The target is a DUF503 domain-containing protein from Myxococcia.

Target sequence: MVVGVCQISLSLPGVTSLKAKRSIIRKVLDRTANRFNVSVAEVGQQDAHRQATLGFAVVSGDRRHANSMLDSIAAFVEGSADAVVLDRSTELVSMGDVGDWTD

Starting minibinder: MSKLESLKKAIDILAEIAKSGVLNESQKELYIKVLPPEYQKKIKDDASIEDVIEVLIEYMKEKYEKLKKELQ

Predicted complex (target, then binder):
């Protein structure tokens, strides 16, 4: 079993208030959670109105499947808002000793 | 990124998800299944997904500290 996490940093160039940003981000989070049956959050830059950092997690028995799920979710997030992706990072965590990989 | 750094990042992301995220109840059983038996026993029958994620974070923090000691 692996836990896969992804963090996506977004620029929101047309956003002029923190209230407007939070409305946009809440919609993205809601749509993403419903589309992929995953849990998602804003994980950084919560007080910035022109940027957001979103995070989500998946569980799978297979590292390849976990990566595929994370890629699909990230692509959906990219298409869900009038936003520019600044950075994306993915980590896979093995939840046991058997089959651990050294990075 | 080292295993220690990857584990720390996963813990931090899961903590924000549990604190303020949009949570999907369909993940609850999967999160339970990644836990070893001693941590599964901490999960009550009426546990919310937040409760399960918090138990998962507790286990991952134990793994983090154990790995950190082994590298010293």
């Amino acid at each position: 079993m692996v836990v896969g996490v992804c963090q996506i940093s977004l620029s929101l160039p047309g956003v002029t208030s923190l209230k407007a940003k939070r409305s946009i981000i809440r919609k993205v989070l809601d749509r993403t959670a419903n589309r992929f049956n995953v849990s998602v959050a804003e994980v950084g830059q919560q007080d910035a109105h022109r940027q957001a950092t979103l995070g989500f997690a998946v569980v799978s028995g297979d590292r390849r499947h976990a990566n595929s799920m994370l890629d699909s979710i990230a692509a959906f997030v990219e298409g869900s808002a009038d936003a520019v992706v600044l950075d994306r990072s993915t980590e896979l965590v093995s939840m046991g000793d058997v089959g651990d990989w050294t990075d | 990124m080292s295993k220690l750094e990857s584990l720390k990042k996963a813990i931090d992301i899961l903590a924000e998800i549990a604190k303020s995220g949009v949570l999907n109840e369909s993940q609850k059983e999967l999160y339970i299944k990644v836990l070893p038996p001693e941590y599964q026993k901490k999960i009550k029958d009426d546990a919310s997904i937040e409760d399960v994620i918090e138990v998962l974070i507790e286990y991952m923090k134990e793994k983090y500290e154990k790995l950190k000691k082994e590298l010293q």

All structures and binding outcomes here are computed predictions, not measurements.

The first design makes the mutation V34A in the binder's second helix, where valine rests against the target's M1 and M95. With this variant, the binder is predicted to bind more tightly. Alanine keeps both contacts, and the binder's M60 reaches the target's V93, although its Q27 loses a hydrogen bond. Perhaps the smaller side chain lets the helix settle more comfortably. V34A becomes the reference, the best design so far and the basis for further mutations.

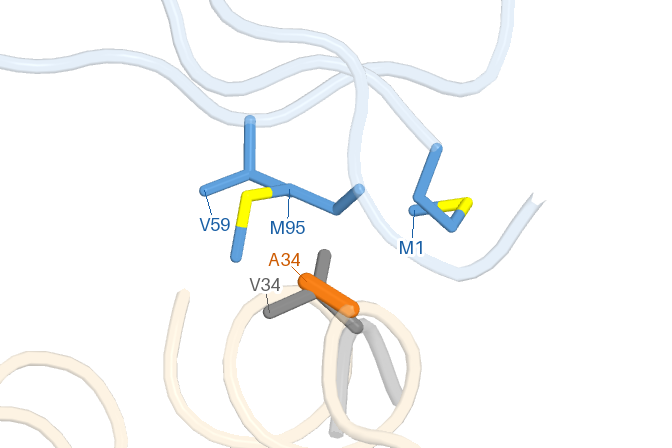
V34A beside the target's M1, V59 and M95, with the old side chain in gray, the new one in orange and target residues in blue. In every panel, a dashed line is a polar contact in that particular model; the description keeps to bonds found in a majority of the models.

S6N+I17M changes two positions in the binder's first helix. S6 hydrogen-bonds to the target's E91, while I17 lies across the target's S39, V40, A41 and F56. The pair sharply weakens predicted affinity. N6 preserves the hydrogen bond, but M17 trades the target's V40 for A57. Branched isoleucine may fit this strand surface better than flexible methionine, though either mutation could be responsible.

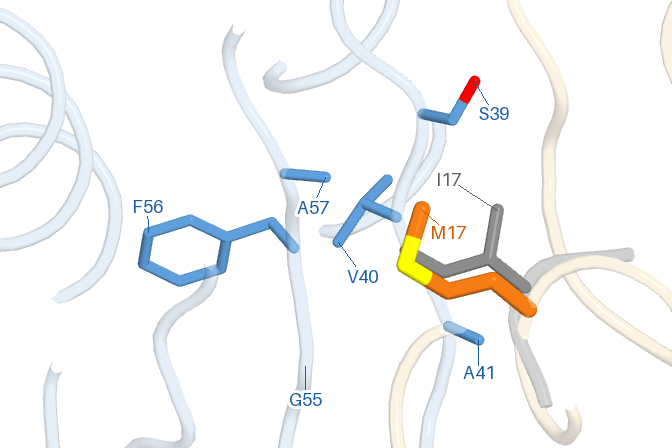
I17M with target residues S39, V40, A41, F56 and A57.

Q27N shortens a binder loop residue that leans on the target's V38. As far as modelled binding goes, it is neutral. Asparagine gives up that contact and hydrogen-bonds to the backbone of the target's N37, plausibly an even exchange. The reference keeps Q27.

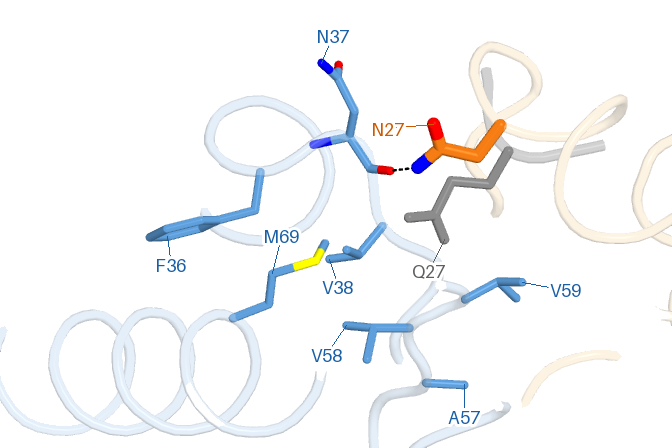
Q27N near the target's N37 and V38.

M1S+Q27N repeats that mutation and also replaces the binder's first residue, a methionine touching the target's E91. Once this variant is adopted, the binder is expected to hold on more tightly. N27 again bonds to the target's N37 backbone, S1 has no steady partner, and the binder's K9 gains a salt bridge to E91. Since Q27N alone was neutral, M1S probably makes the difference, perhaps by clearing a greasy side chain away from the glutamate. Both mutations enter the reference.

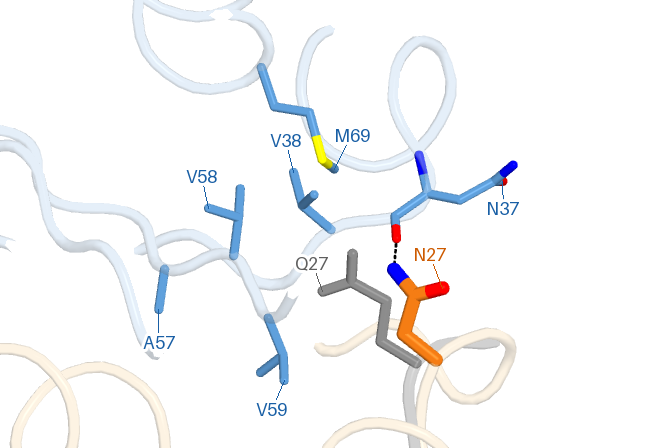
Q27N in the M1S+Q27N design, near the target's N37 and V38.

K9E+L30R alters the lysine in that salt bridge and a second-helix leucine that sits on the target's V59. Predicted affinity drops. E9 puts a negative charge beside the target's E91, and R30 only grazes V59 and its neighbors. Charge repulsion and lost hydrophobic packing are both reasonable explanations.

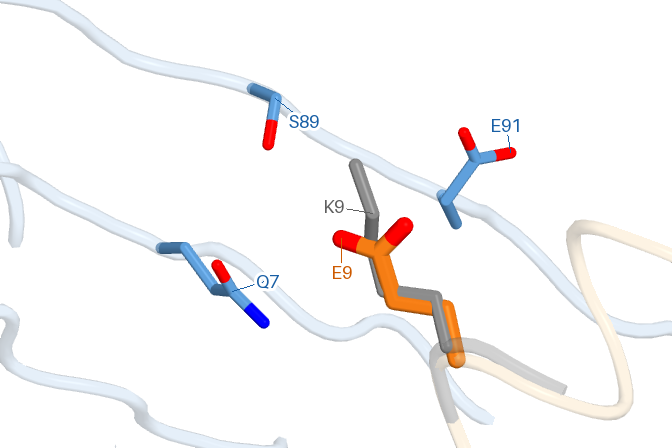
K9E with the target's Q7, S89 and E91.

I49Q replaces a residue in the binder's fourth helix that just brushes the target's S39. For binding, the prediction is essentially neutral. Glutamine is equally peripheral, which may be why the switch to a polar side chain matters so little. The binder's Y31 picks up a hydrogen bond to the target's A57 backbone, but the reference is unchanged.

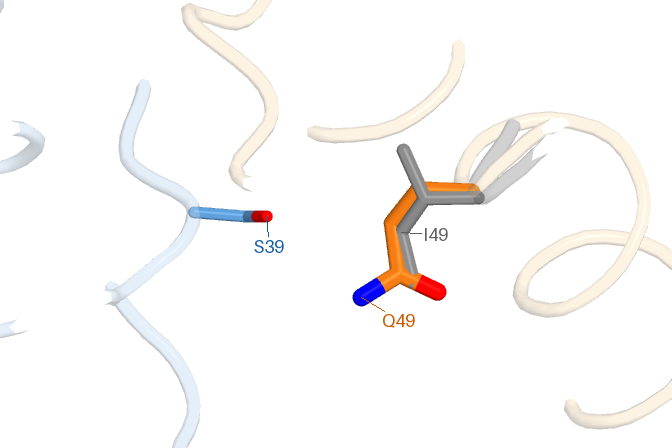
I49Q near the target's S39.

In I13R+L23A, the binder's I13 starts out against the target's V5, Q7 and G55, while L23, in a loop, hardly reaches the target's S39. The resulting binder is predicted to bind far more loosely. On paper it gains plenty: R13 hydrogen-bonds to the target's S89 and forms a salt bridge with E91, and A23 settles against S39. But position 13 leaves G55, and the binder's A10 and I17 lose the target's V5 and V40, respectively. The new polar contacts apparently cannot make up for the disturbed packing.

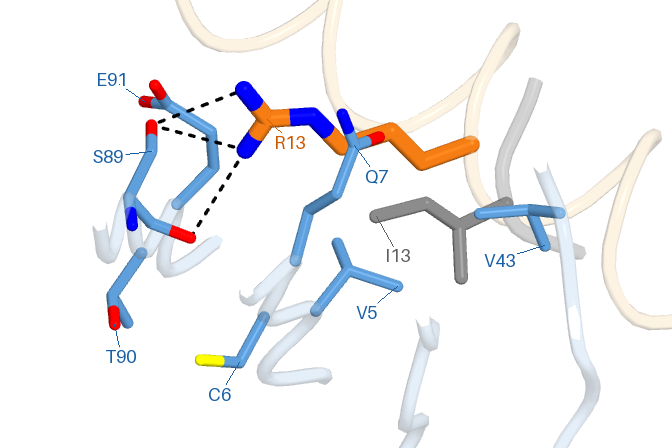
I13R with the target's V5, Q7, S89 and E91.

L23M+Y31L revisits the binder's outlying L23 and replaces Y31, which rests on the target's V59 from the second helix. The combination lowers computed affinity. M23 remains marginal, L31 still meets V59, and a few hydrophobic contacts even appear elsewhere. The contacts do not explain this loss.

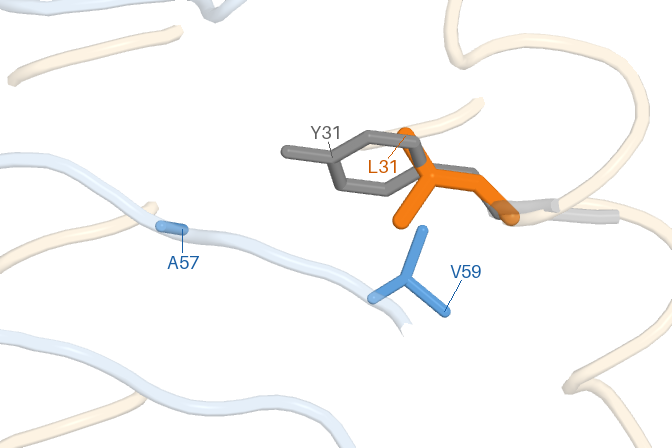
Y31L beside the target's A57 and V59.

L14W enlarges a first-helix residue of the binder that is only just in reach of the target's V3 and A57. Where predicted binding is concerned, it is detrimental. Tryptophan does press against both residues, but the binder's N24 loses its backbone hydrogen bond to the target's S39, and its M60 loses the target's V93. Despite some new contacts elsewhere, the large ring seems to nudge other parts of the binder out of place.

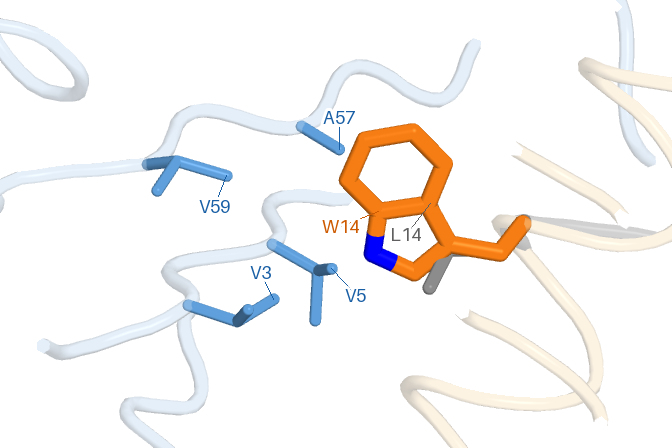
L14W with the target's V3, V5, A57 and V59.

S6H+Y59M changes the binder serine bonded to the target's E91 and a fourth-helix tyrosine lying on the target's M95. With these in place, modelled binding is much looser. Both new residues keep their predecessors' partners, so the local contacts offer little explanation. Farther off, the binder's I17 and A34 lose the target's V40 and M95, respectively, which suggests a change in how the binder sits.

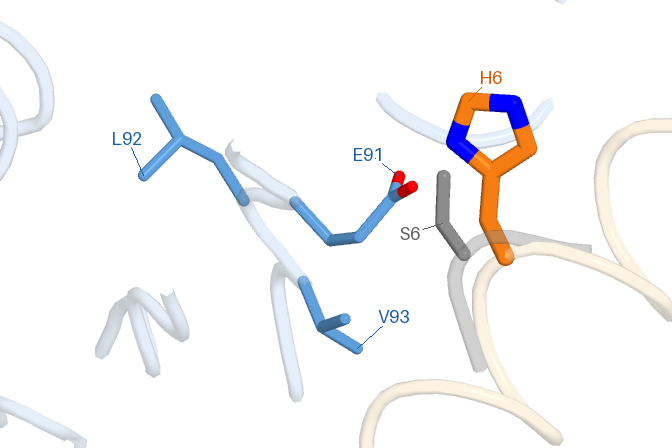
S6H beside the target's E91, L92 and V93.

I13M+L14F swaps two neighbors in the binder's first helix, I13 over the target's V5, Q7 and G55, and L14 at the fringe of V3 and A57. The pair reduces expected affinity. M13 adds the target's F56, and F14 makes firmer contact with V3 and A57. However, the binder's A10 comes off the target's V5, and its I17 comes off V40 and A41. As with L14W, extra bulk may be propping the helix away from the sheet.

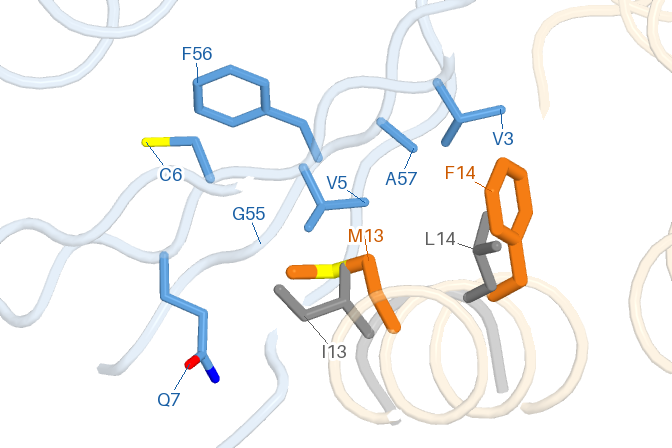
I13M+L14F with target residues V3, V5, Q7, G55, F56 and A57.

K3Y+S6R acts on the start of the same helix, where the binder's K3 has no lasting target contact and S6 bonds to the target's E91. In terms of predicted binding, it is beneficial. Y3 nestles against the target's V93 and W101 and hydrogen-bonds to the S94 backbone, while its own backbone bonds to D103. R6 lies along the target's E91 and D103 and bonds to the L92 backbone.

An aromatic ring suits that hydrophobic patch, and arginine suits the acidic surroundings. Together they seem to extend the interface enough to outweigh the loss of the binder's K9 salt bridge, though their separate shares are unknown. This design becomes the reference.

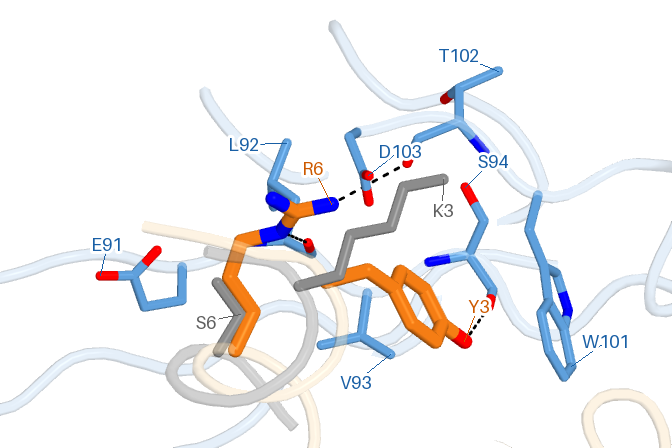
K3Y+S6R with the target's E91, L92, V93, S94, W101 and D103.

V22D+K63V touches two distant binder sites. V22, in a loop, meets the target's helix at R26, L29 and A33 and makes a backbone hydrogen bond with V40. K63, in the fourth helix, lies on the target's W101 and bonds to the G96 backbone. This variant is predicted to bind more loosely. D22 keeps the backbone bond and gains a salt bridge to R26, but it abandons the hydrophobic contacts and sits near the target's like-charged D30. V63 has no steady partner. Either change could account for the decline.

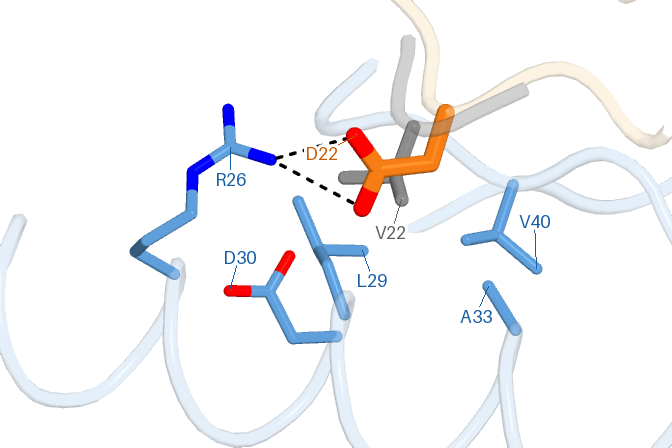
V22D with the target's R26, L29, D30, A33 and V40.

V22I+I43L changes the same binder valine, along with a loop isoleucine that has no regular contact with the target. It leaves computed affinity about where it was. I22 retains the target's L29 and A33 and the V40 backbone bond, exchanging R26 for D30, while L43 stays out of the interface. A slightly larger branched hydrophobe appears to be tolerated at 22, but the reference keeps valine.

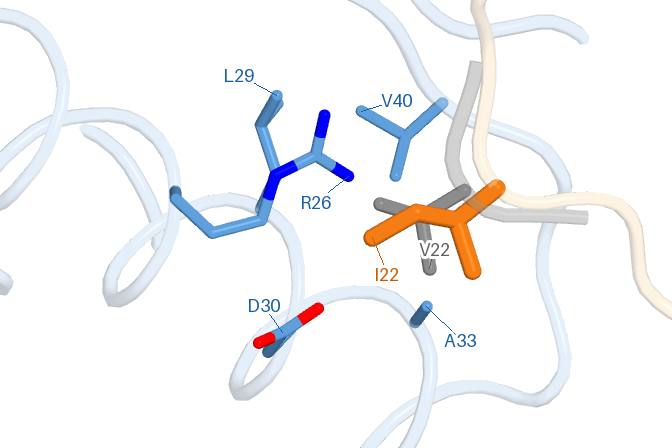
V22I with the target's R26, L29, D30, A33 and V40.

I13P+L14V returns to the binder's I13, on the target's V5, Q7 and G55, and its lightly engaged neighbor L14. For modelled binding, it is severely detrimental. The binder adopts a different pose, in which neither new residue holds a steady contact. Proline cannot donate the backbone hydrogen bond a helix needs, and valine is a poorer helix former than leucine, so distortion of this central helix is a likely cause.

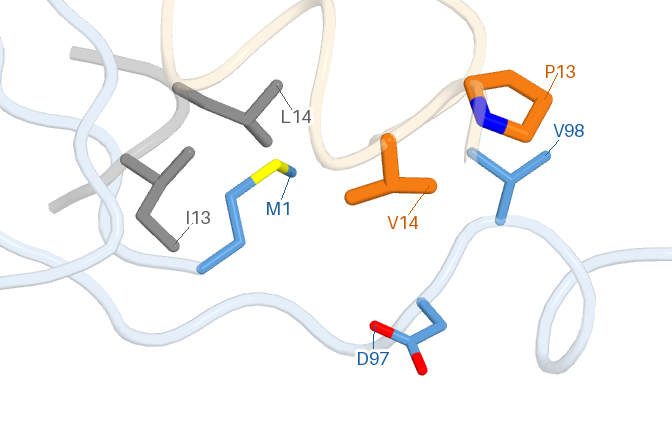
I13P+L14V near the target's M1, D97 and V98, with the old binder laid onto the new pose.

A10M+N24T replaces a small first-helix residue over the target's V5 and the binder's loop residue N24. That asparagine touches the target's N37 and V38, bonds to the A33 backbone, and uses its own backbone to bond with S39. Once both are replaced, the expected grip is weaker. M10 spreads over the target's V3, G4, V5, L92 and V93, but the binder's Y3, I13 and I17 each lose a contact. T24 also lacks the bond to A33. Crowding at 10, the missing bond, or both may be to blame.

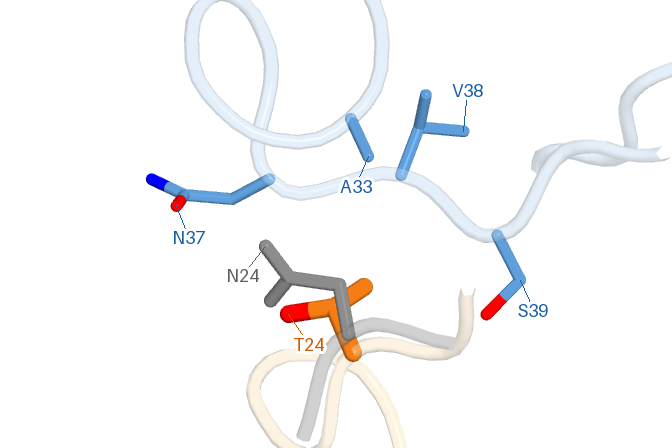
N24T with the target's A33, N37, V38 and S39.

I17M+K63Y changes the binder isoleucine that spans the target's S39, V40, A41 and F56, plus the lysine that engages the target's G96 and W101. Predicted affinity falls steeply. M17 again trades V40 for A57, and Y63 gives up both of lysine's partners for the target's M95. Two large losses now involve I17M, which casts suspicion on it, although it is never tested alone.

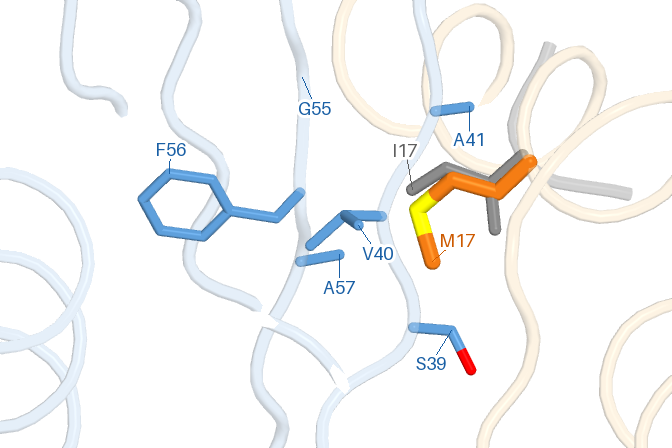
I17M in the I17M+K63Y design, with the target's S39, V40, A41, F56 and A57.

Y3L+V22M replaces the binder tyrosine that engages the target's V93, S94, W101 and D103, and the valine resting on the target's helix. As far as the binding prediction goes, it is strongly detrimental. L3 keeps only W101 and loses both hydrogen bonds. M22 has the same partners as the tolerated I22, so losing tyrosine is the likelier cause, though methionine may contribute.

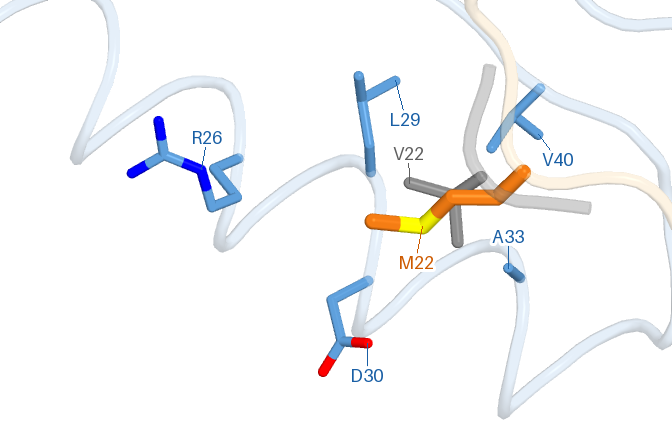
V22M with the target's R26, L29, D30, A33 and V40.

The best design overall is the one reached with K3Y+S6R, which carries M1S+K3Y+S6R+Q27N+V34A. It has a confidently modelled interface and is predicted to bind far better than the starting binder.

Final sequence: SSYLERLKKAIDILAEIAKSGVLNESNKELYIKALPPEYQKKIKDDASIEDVIEVLIEYMKEKYEKLKKELQ

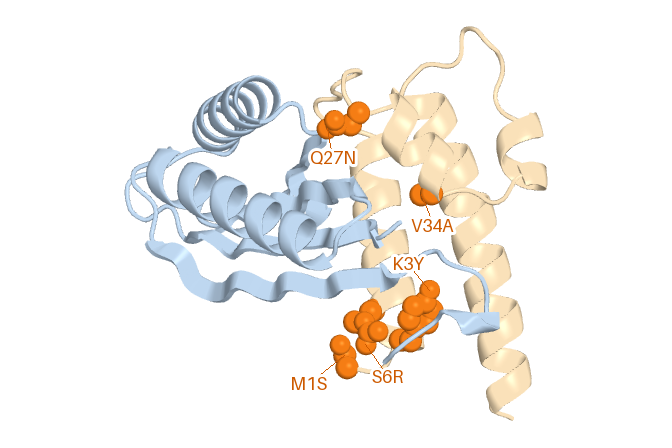
The whole final complex, with the target in pale blue, the binder in pale orange and side chains that differ from the start as orange spheres.

The predictions favor a binder whose first helix lies snugly on the target's strands, with a small residue at 10 over the target's V5, isoleucines at 13 and 17, and leucine rather than a bulky aromatic at 14. Contact between the binder's position 17 and the target's V40 is a useful sign of fit, since every design that loses it fares worse.

At the start of that helix, they favor tyrosine at 3 for the target's V93 and W101, together with arginine at 6. Near the target's acidic E91, lysine at 9 and a small polar residue at 1 are preferred. In the final model, the binder's S1 hydrogen-bonds to E91.

In the binder's loop, the favored choices are valine or isoleucine at 22 against the target's helix, asparagine at 24, and either asparagine or glutamine at 27. The binder's L30 and Y31 cover the target's V59, its small A34 and its Y59 and M60 surround the target's M95, and its K63 reaches the target's G96 and W101.

The predictions argue against proline in the first helix, acidic residues beside the target's E91 or D30, and charges in place of hydrophobic packing, although these lessons come from paired mutations. They also warn against bulk that gains contacts at one position while costing them at its neighbors.